The target is a STAS/SEC14 domain-containing protein from Salinimicrobium catena.

Target sequence: MRVIFLDSLFRFKLILLFSPPIPLQTMINTIELEFATIRIYENLIVTECNEGVLLDVPKNRKVLELAGEVFNNEAFGYISNRINSYAVDPMVYREAAAHPQLKAIAVVSENELARSSAKLEKQFYTNKNPFQIFSSLEEAKIWIREIMAHQSKKESANW

Starting nanobody, numbered sequentially along the chain: QVQLVESGGGLVQAGGSLRLSCAASGFTSYNYIGYWYRQAPGKEREWVAAIGSRGSYKRYADSVKGRFTISRDNAKNTVYLQMNSLKPEDTAVYYCNVEEDYGYYPDRNYWGQGTQVTVSA

A model of the two together, with the target as the first chain:
């Protein structure tokens, strides 16, 4: 599965003849993994894990590696959109905290108990980058956009 | 089909106020995020403010917090930017941007033509 998604932006169209082609540069690209759907935006991804999944370290590593390749050394935000019931191994946050391109994490659930559980997960994210919990995907997208606007500080400061 | 028209720009003295409007047409719903961006001469376009589809969730760039207020009137399908305590560094072309609701197919993103704001010392 993991090898398919990187090589497959060009081969993917050959393998996934039943999926509509989505240009990567300026539009959403959707990638189906066996455990999750990943939606790709200009500077963020939205991950929706399937019902009953354990999002463990190997699975989350695949998602982070995909994002790293898609964004090609540029910064990105990550939204965990929890529309299904699944479990997260909190050890996934060690690799997330070490990922040089990942600048913000948002967790989204309409379920209050799930949001409370995500607050416990937040304690395992020991990086100083922002981590926030939302009840709506729209708010998370706006928040990520705000955070990512500050990542544009490579703008022409005189050296 | 979808069109965004900005208005309300002009010349104003430092410390003054302007209200920008972005009239949206061609949408079948109000379920979109509204944004304001600006571009000063010789600079890249920068994000200024965002407002959620219900009008209650709002975010601002640090450079405008406390001076600018984004709002919307869904009955008129219009997004506003109230700009107070204007400074010469606020001089730019201001662009309305709208992101239509997320779906399976790509989100739709629309831009207006821009309205000039000039703040004199």
């Amino acid at each position: 599965m993991r090898v398919i998604f990187l090589d497959s932006l060009f081969r993917f169209k050959l393998i996934l003849l039943f999926s509509p082609p989505i240009p990567l540069q300026t539009m959403i690209n959707t990638i189906e993994l066996e455990f999750a759907t990943i939606r790709i935006y200009e500077n963020l991804i939205v991950t929706e894990c399937n019902e009953g999944v354990l999002l463990d370290v190997p699975k989350n590593r695949k998602v982070l590696e995909l994002a790293g390749e898609v964004f090609n050394n540029e910064a990105f935000g990550y939204i965990s959109n929890r529309i299904n019931s699944y479990a997260v191994d909190p050890m996934v946050y060690r690799e997330a905290a070490a990922h040089p391109q990942l600048k913000a994490i948002a967790v989204v659930s309409e379920n209050e108990l799930a949001r409370s559980s995500a607050k416990l997960e937040k304690q395992f994210y020991t990086n100083k980058n922002p981590f926030q919990i939302f009840s709506s995907l729209e708010e998370a997208k706006i928040w990520i956009r705000e955070i990512m606007a500050h990542q544009s500080k490579k703008e022409s400061a005189n050296w | 089909q979808v069109q965004l028209v900005e208005s309300g720009g002009g010349l104003v003295q430092a410390g003054g106020s302007l209200r920008l409007s972005c009239a949206a047409s061609g949408f079948t719903s109000y379920n979109y995020i509204g944004y304001w961006y600006r571009q000063a001469p010789g600079k890249e376009r920068e994000w200024v403010a965002a407002i959620g589809s219900r009008g209650s969730y709002k975010r601002y760039a640090d450079s405008v917090k406390g001076r600018f207020t984004i709002s919307r009137d869904n009955a008129k399908n219009t997004v506003y930017l109230q700009m107070n305590s204007l400074k010469p560094e606020d001089t730019a072309v201001y662009y309305c941007n709208v992101e239509e609701d997320y779906g399976y197919y790509p989100d739709r993103n629309y831009w207006g033509q821009g309205t000039q704001v000039t703040v004199s010392a």

All structures and binding effects described here are predicted by computation, not measured.

## Step 1: positions 51, 102 and 104

With Ile51Leu, Tyr102Trp and Tyr104Ile, predicted affinity decreases. In CDR3, Tyr102 hydrogen-bonds to target Arg39 and rests against it and Leu137, whereas the bulkier tryptophan finds no stable partner. Ile104 loses the tyrosine's faint contacts, and Leu51 grazes target Ile142 as before. The binder shifts, gaining a salt bridge from its Arg45 to target Glu42 that apparently does not compensate. The starting design remains the parent sequence.

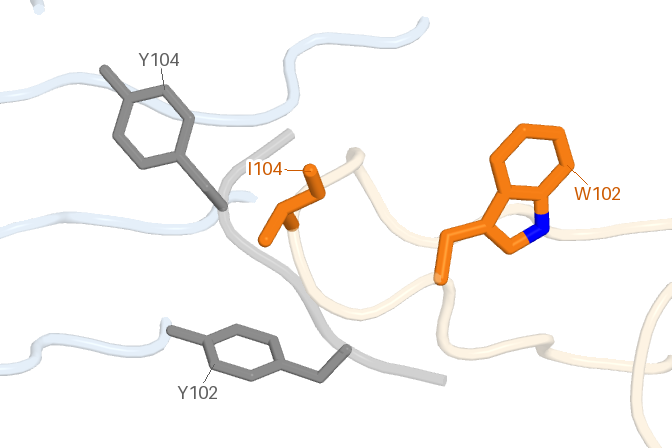
Tyr102Trp and Tyr104Ile, old binder overlaid on the new pose, with old side chains gray and new ones orange; target residues, otherwise blue, are too distant to appear. Here and below, any dashes link polar atoms that lie close in one sampled model; only those that persist from model to model count as bonds in the text.

## Step 2: positions 33 and 102

Ile33Leu and Tyr102Arg make the nanobody less likely to bind, by the model. In CDR1, Leu33 keeps contact with target Glu138 but trades hydrophobic Ile142 for Lys141. Arg102 loses the tyrosine's contacts, perhaps repelled by target Arg39. The pose moves, bringing binder Pro106 against target Ile28, and neither change is kept.

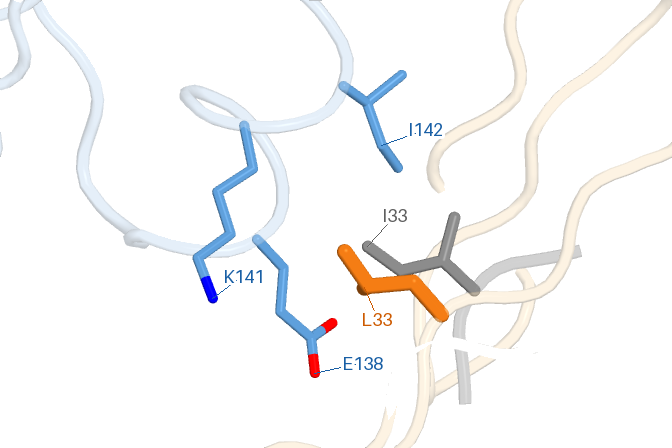
Ile33Leu with target Glu138, Lys141 and Ile142.

## Step 3: positions 57, 99 and 104

The modelled interface deteriorates sharply with Tyr57Ser, Glu99Gly and Tyr104Gly, and no reliable pose emerges. In the parent sequence, Tyr57 of CDR2 covers target Glu139 and Ile142, while Glu99 of CDR3 forms salt bridges with target Lys141 and Arg145. Removing that ring and charge probably costs more than removing the peripheral Tyr104.

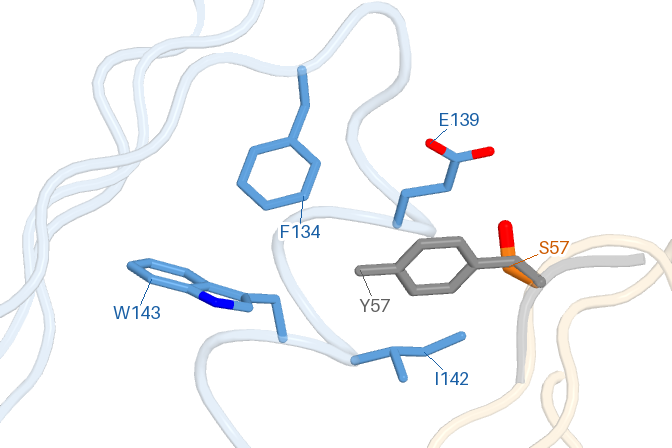
Tyr57Ser, overlaid on the parent pose, near target Glu139, Ile142 and Trp143.

## Step 4: positions 35, 51 and 59

Tyr35Val, Ile51Pro and Arg59Lys greatly decrease predicted affinity, leaving the binder's placement uncertain. Binder Tyr35 normally leans on target Arg145, and Arg59 lies against target Ile142 while pairing with Glu146. Lysine keeps the charge but lacks arginine's broad, flat tip. Proline could also distort the strand entering CDR2, so there are several suspects.

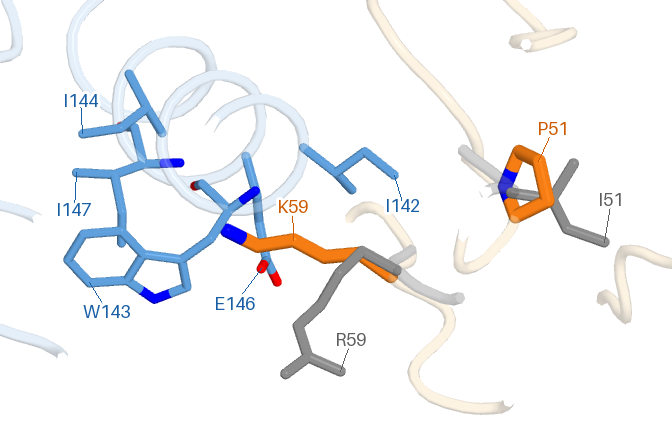
Arg59Lys and Ile51Pro, overlaid on the parent pose, near target Ile142 and Glu146.

## Step 5: positions 52, 101 and 102

With Gly52Thr, Asp101Leu and Tyr102Asn, the modelled interface improves. Thr52 presses against target Glu138 and Ile142, which glycine hardly reaches. Leu101 replaces an unengaged aspartate and also contacts Glu138, plausibly swapping a nearby like charge for useful packing. The pose shifts, and framework Trp111 meets target Leu24. Asn102 gives up the tyrosine's contacts, so these are dispensable in this combination. All three changes enter the parent sequence.

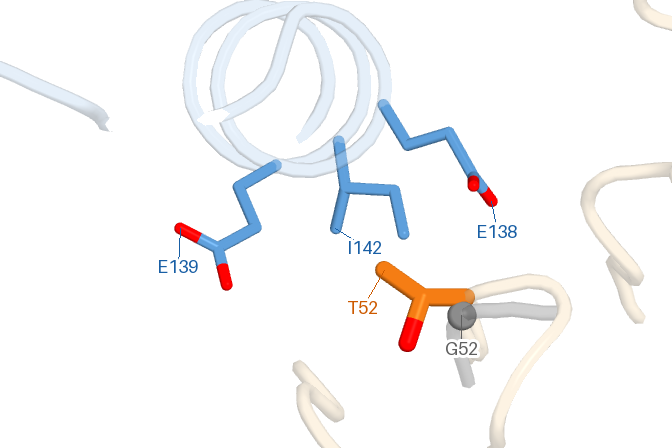
Gly52Thr with target Glu138, Glu139 and Ile142.

## Step 6: positions 105 and 106

Tyr105Gly and Pro106Glu leave predicted affinity essentially unchanged. Tyr105 only brushes target Thr30 and Arg39, while glycine offers Arg39 a backbone hydrogen bond. Neither residue at 106 holds a steady contact. This stretch of CDR3 seems to tolerate the pair, but the parent sequence stays.

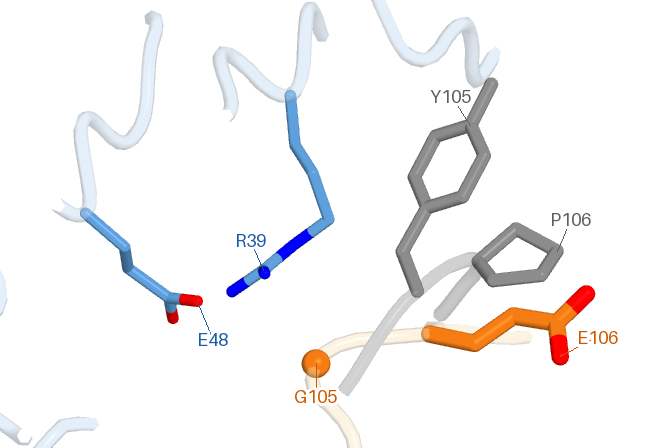
Tyr105Gly and Pro106Glu, old binder overlaid on the new pose, with target Arg39 and Glu48.

## Step 7: positions 35, 52 and 59

After Tyr35Glu, Thr52Arg and Arg59Leu, the binder is far less likely to bind, by the model, and has no dependable pose. Leu59 cannot form a salt bridge with target Glu146, and Glu35 removes the ring beside target Arg145. Arg52 might seem suited to acidic target Glu138, but may be too long for threonine's space.

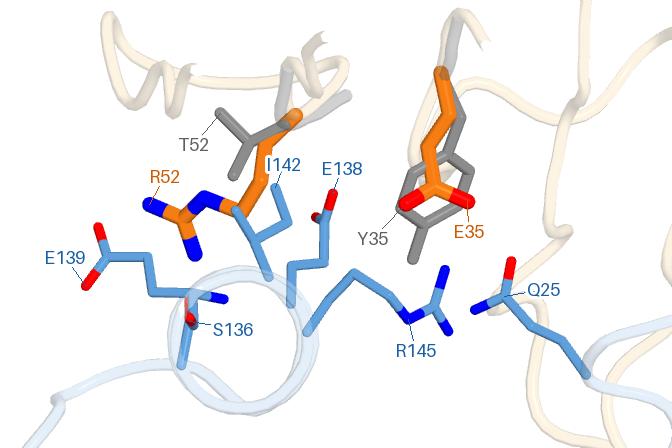
Thr52Arg and Tyr35Glu, overlaid on the parent pose, near target Glu138, Ile142 and Arg145.

## Step 8: positions 31, 52 and 104

Predicted affinity increases with Asn31Lys, Thr52Asp and Tyr104Arg. The contacts do not explain why: Asp52 still touches target Glu138 but loses Ile142 and sits near the like charges of Glu138 and Glu139. Neither Lys31 nor Arg104 has a steady partner, though their positive charges might help at a distance. All three are carried forward.

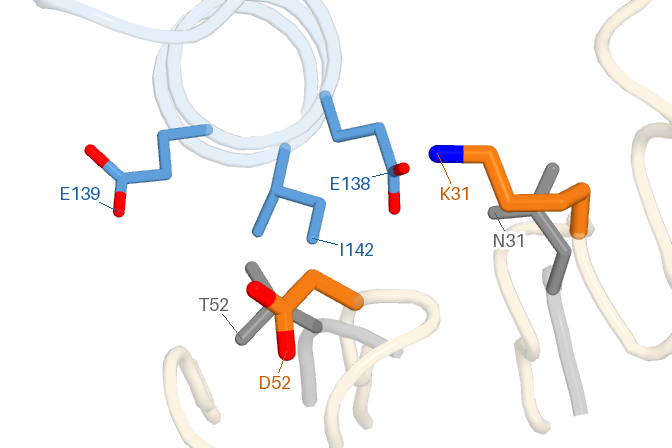
Thr52Asp and Asn31Lys with target Glu138, Glu139 and Ile142.

## Step 9: positions 32 and 97

Tyr32Gly and Asn97His improve the modelled interface. Position 32 only skims target Glu138 before and after, and 97 has no stable contact. The differences lie elsewhere: Leu101 now also packs against target Leu137 and Lys141, and the Gly103 backbone hydrogen-bonds to target Arg39. Asp52 and Pro106 lose their packing with target Glu138 and Ile28, respectively. Removing the ring may let CDR3 settle differently. Both changes join the parent sequence.

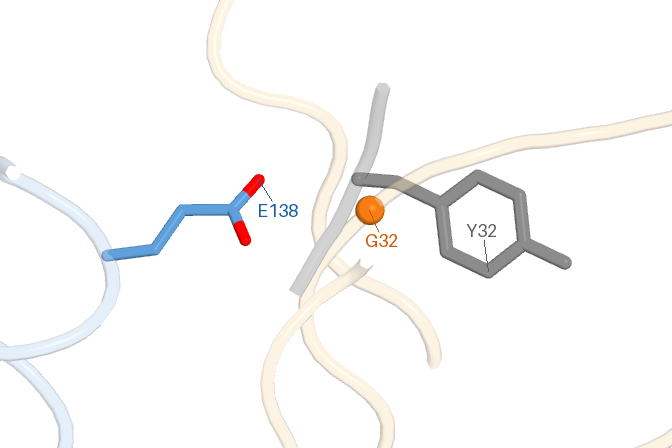
Tyr32Gly with target Glu138.

## Step 10: positions 97 and 108

With His97Asn and Arg108Asn, the nanobody is about as likely to bind, by the model. Asn97 just reaches target Gln25, and position 108 stays unengaged. Restoring Asn97 at no evident cost hints that Gly32 matters more in step 9. The parent sequence is retained.

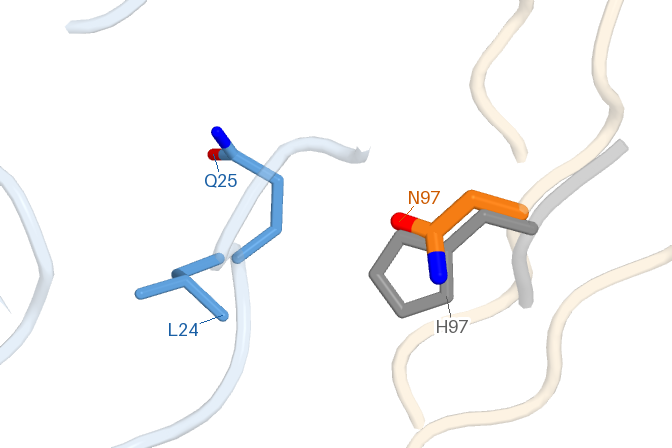
His97Asn with target Leu24 and Gln25.

## Step 11: positions 32, 104 and 106

Gly32Tyr, Arg104Lys and Pro106Val decrease predicted affinity. The Lys104 backbone hydrogen-bonds to target Arg39, Val106 grazes Arg39 instead of Met27, and binder Asp107 gains a salt bridge with target Lys141. However, Leu101 loses target Leu137 as Tyr32 returns. This fits an indirect role for Gly32, although losing proline's rigidity could also matter. None is adopted.

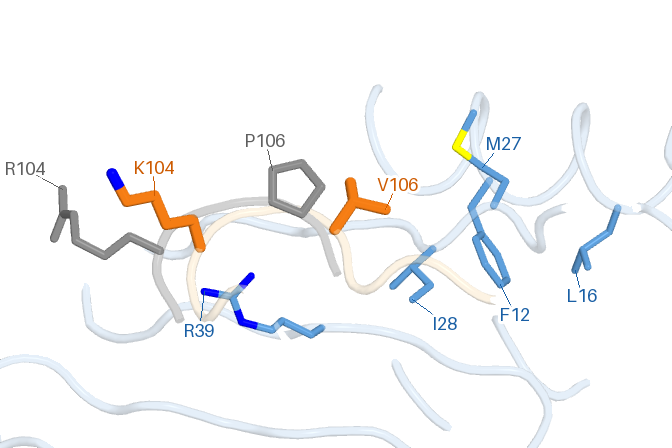
Pro106Val and Arg104Lys with target Met27, Ile28 and Arg39.

## Step 12: positions 35, 53 and 109

Tyr35Glu, Ser53Ile and Asn109Glu cause the modelled interface to deteriorate severely, with no trustworthy pose. Ser53 in CDR2 hydrogen-bonds to target Glu138 through both backbone and side chain, and isoleucine replaces its hydroxyl with bulk. Tyr35 and Asn109 touch the target's Gln25 loop only lightly, but two added acids may also be unwelcome.

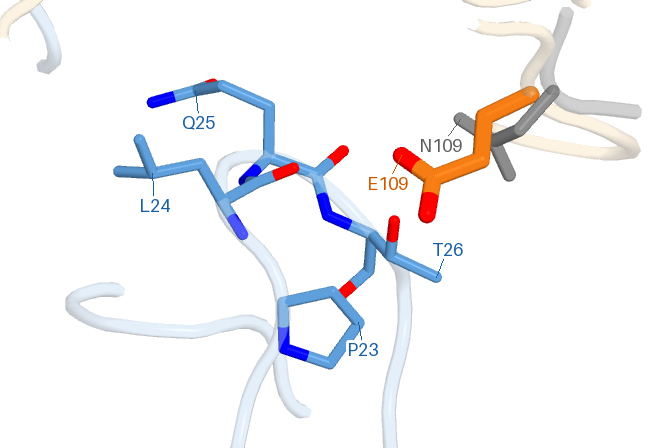
Asn109Glu, overlaid on the parent pose, near target Leu24, Gln25 and Thr26.

## Step 13: positions 52 and 106

Predicted affinity decreases with Asp52Thr and Pro106Val. Thr52 removes a like charge and packs against target Glu138, Glu139 and Ile142, while Val106 loses only a glancing touch on target Met27. These contacts do not account for the decline. Pro106Val also appears in step 11, so altered loop shape is one possibility. The parent sequence keeps Asp52 and Pro106.

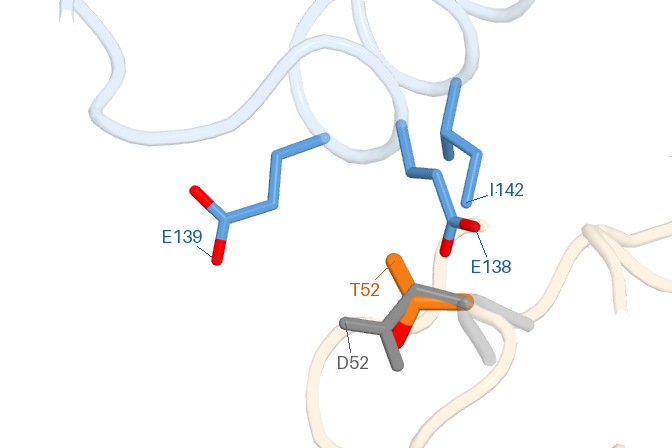
Asp52Thr with target Glu138, Glu139 and Ile142.

## Step 14: positions 33, 53 and 101

Ile33Gly, Ser53Asn and Leu101Tyr make binding much less likely, by the model, which cannot place the binder reliably. All three parent residues contact target Glu138. Gly33 also removes packing against target Lys141 and Ile142, Asn53 may misalign serine's hydrogen bonds, and Tyr101 may crowd the space beside target Leu137.

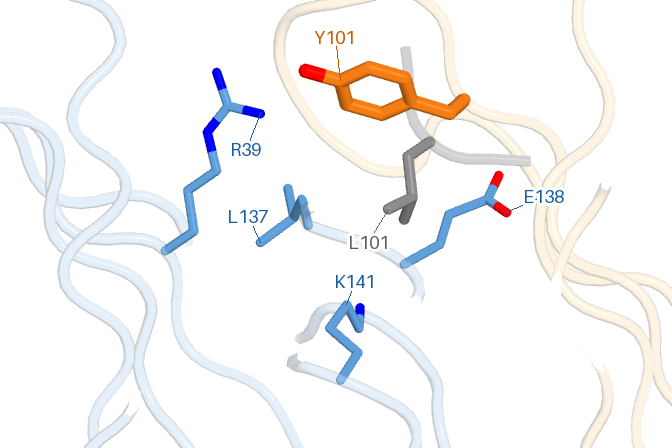
Leu101Tyr, overlaid on the parent pose, near target Leu137, Glu138 and Lys141.

## Step 15: positions 50, 57 and 97

With Ala50Ile, Tyr57Asn and His97Ser, predicted affinity decreases steeply and the pose becomes doubtful. Binder Ala50 and Tyr57 both lie against target Ile142. Isoleucine may overfill the alanine's space, while asparagine withdraws aromatic cover. His97 has no steady contact to lose.

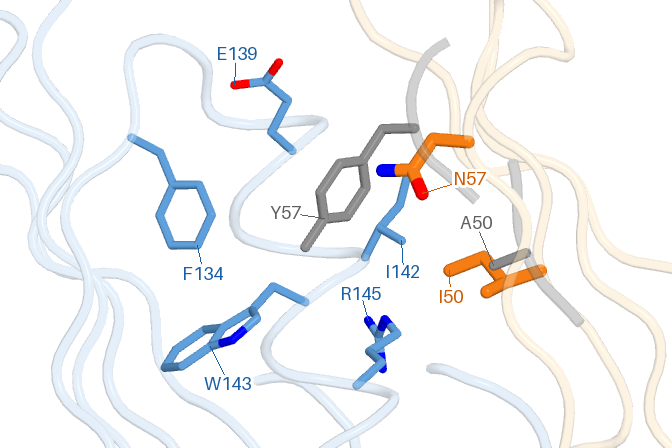
Tyr57Asn and Ala50Ile with target Glu139, Ile142 and Trp143.

## Step 16: positions 35, 59 and 109

The modelled interface deteriorates drastically under Tyr35Thr, Arg59His and Asn109Leu, again without a credible pose. Shorter and mostly neutral, His59 is unlikely to preserve the salt bridge to target Glu146. Tyr35 now hardly touches the target, yet every variant replacing it fares badly, so it may support the binder's own structure.

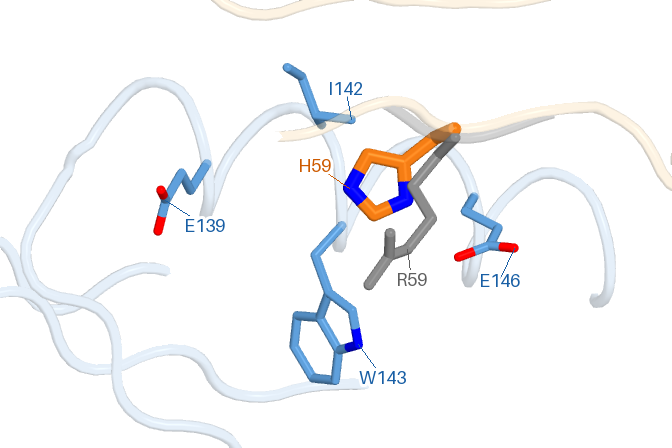
Arg59His, overlaid on the parent pose, near target Ile142 and Glu146.

## What the predictions favor

The best design is the parent sequence from step 9, with a confidently modelled interface and far higher predicted affinity than the start. It carries Asn31Lys, Tyr32Gly, Gly52Asp, Asn97His, Asp101Leu, Tyr102Asn and Tyr104Arg.

Final sequence: QVQLVESGGGLVQAGGSLRLSCAASGFTSYKGIGYWYRQAPGKEREWVAAIDSRGSYKRYADSVKGRFTISRDNAKNTVYLQMNSLKPEDTAVYYCHVEELNGRYPDRNYWGQGTQVTVSA

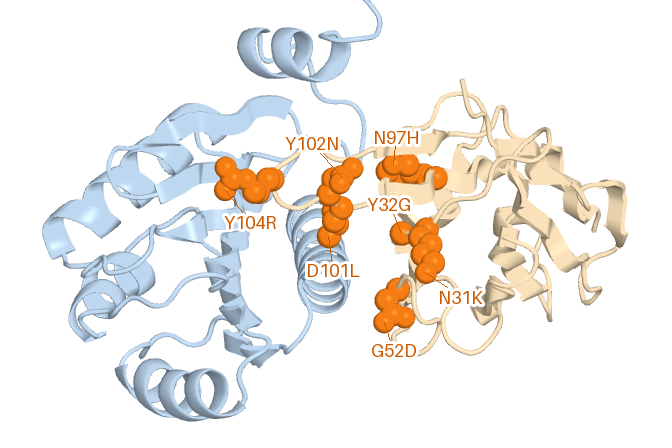
The final complex, target pale blue and binder pale orange, with side chains that differ from the start as orange spheres.

The predictions favor covering the target helix around Ile142 with hydrophobic Ile33, small Ala50 and aromatic Tyr57, with Leu101 beside target Leu137 and framework Trp47 farther along. The helix's charges call for matched partners: the Ser53 hydroxyl for target Glu138, acidic Glu99 for target Lys141, and basic Arg59 and Lys65 for target Glu146. At the edges, binder Tyr37 and Trp111 cover target Leu24, while Asp62, Gly103 and Asp107 hydrogen-bond to target His150, Arg39 and Tyr41, respectively.

Since changes always come in groups, single-residue preferences remain inferences. The predictions favor keeping Gly32, Tyr35 and probably Pro106, and tolerate Asp52 despite its acidic neighbors. They argue against shrinking 33 or 57, enlarging 50, 53 or 101, and replacing Glu99 or Arg59, even with a similar charge at 59.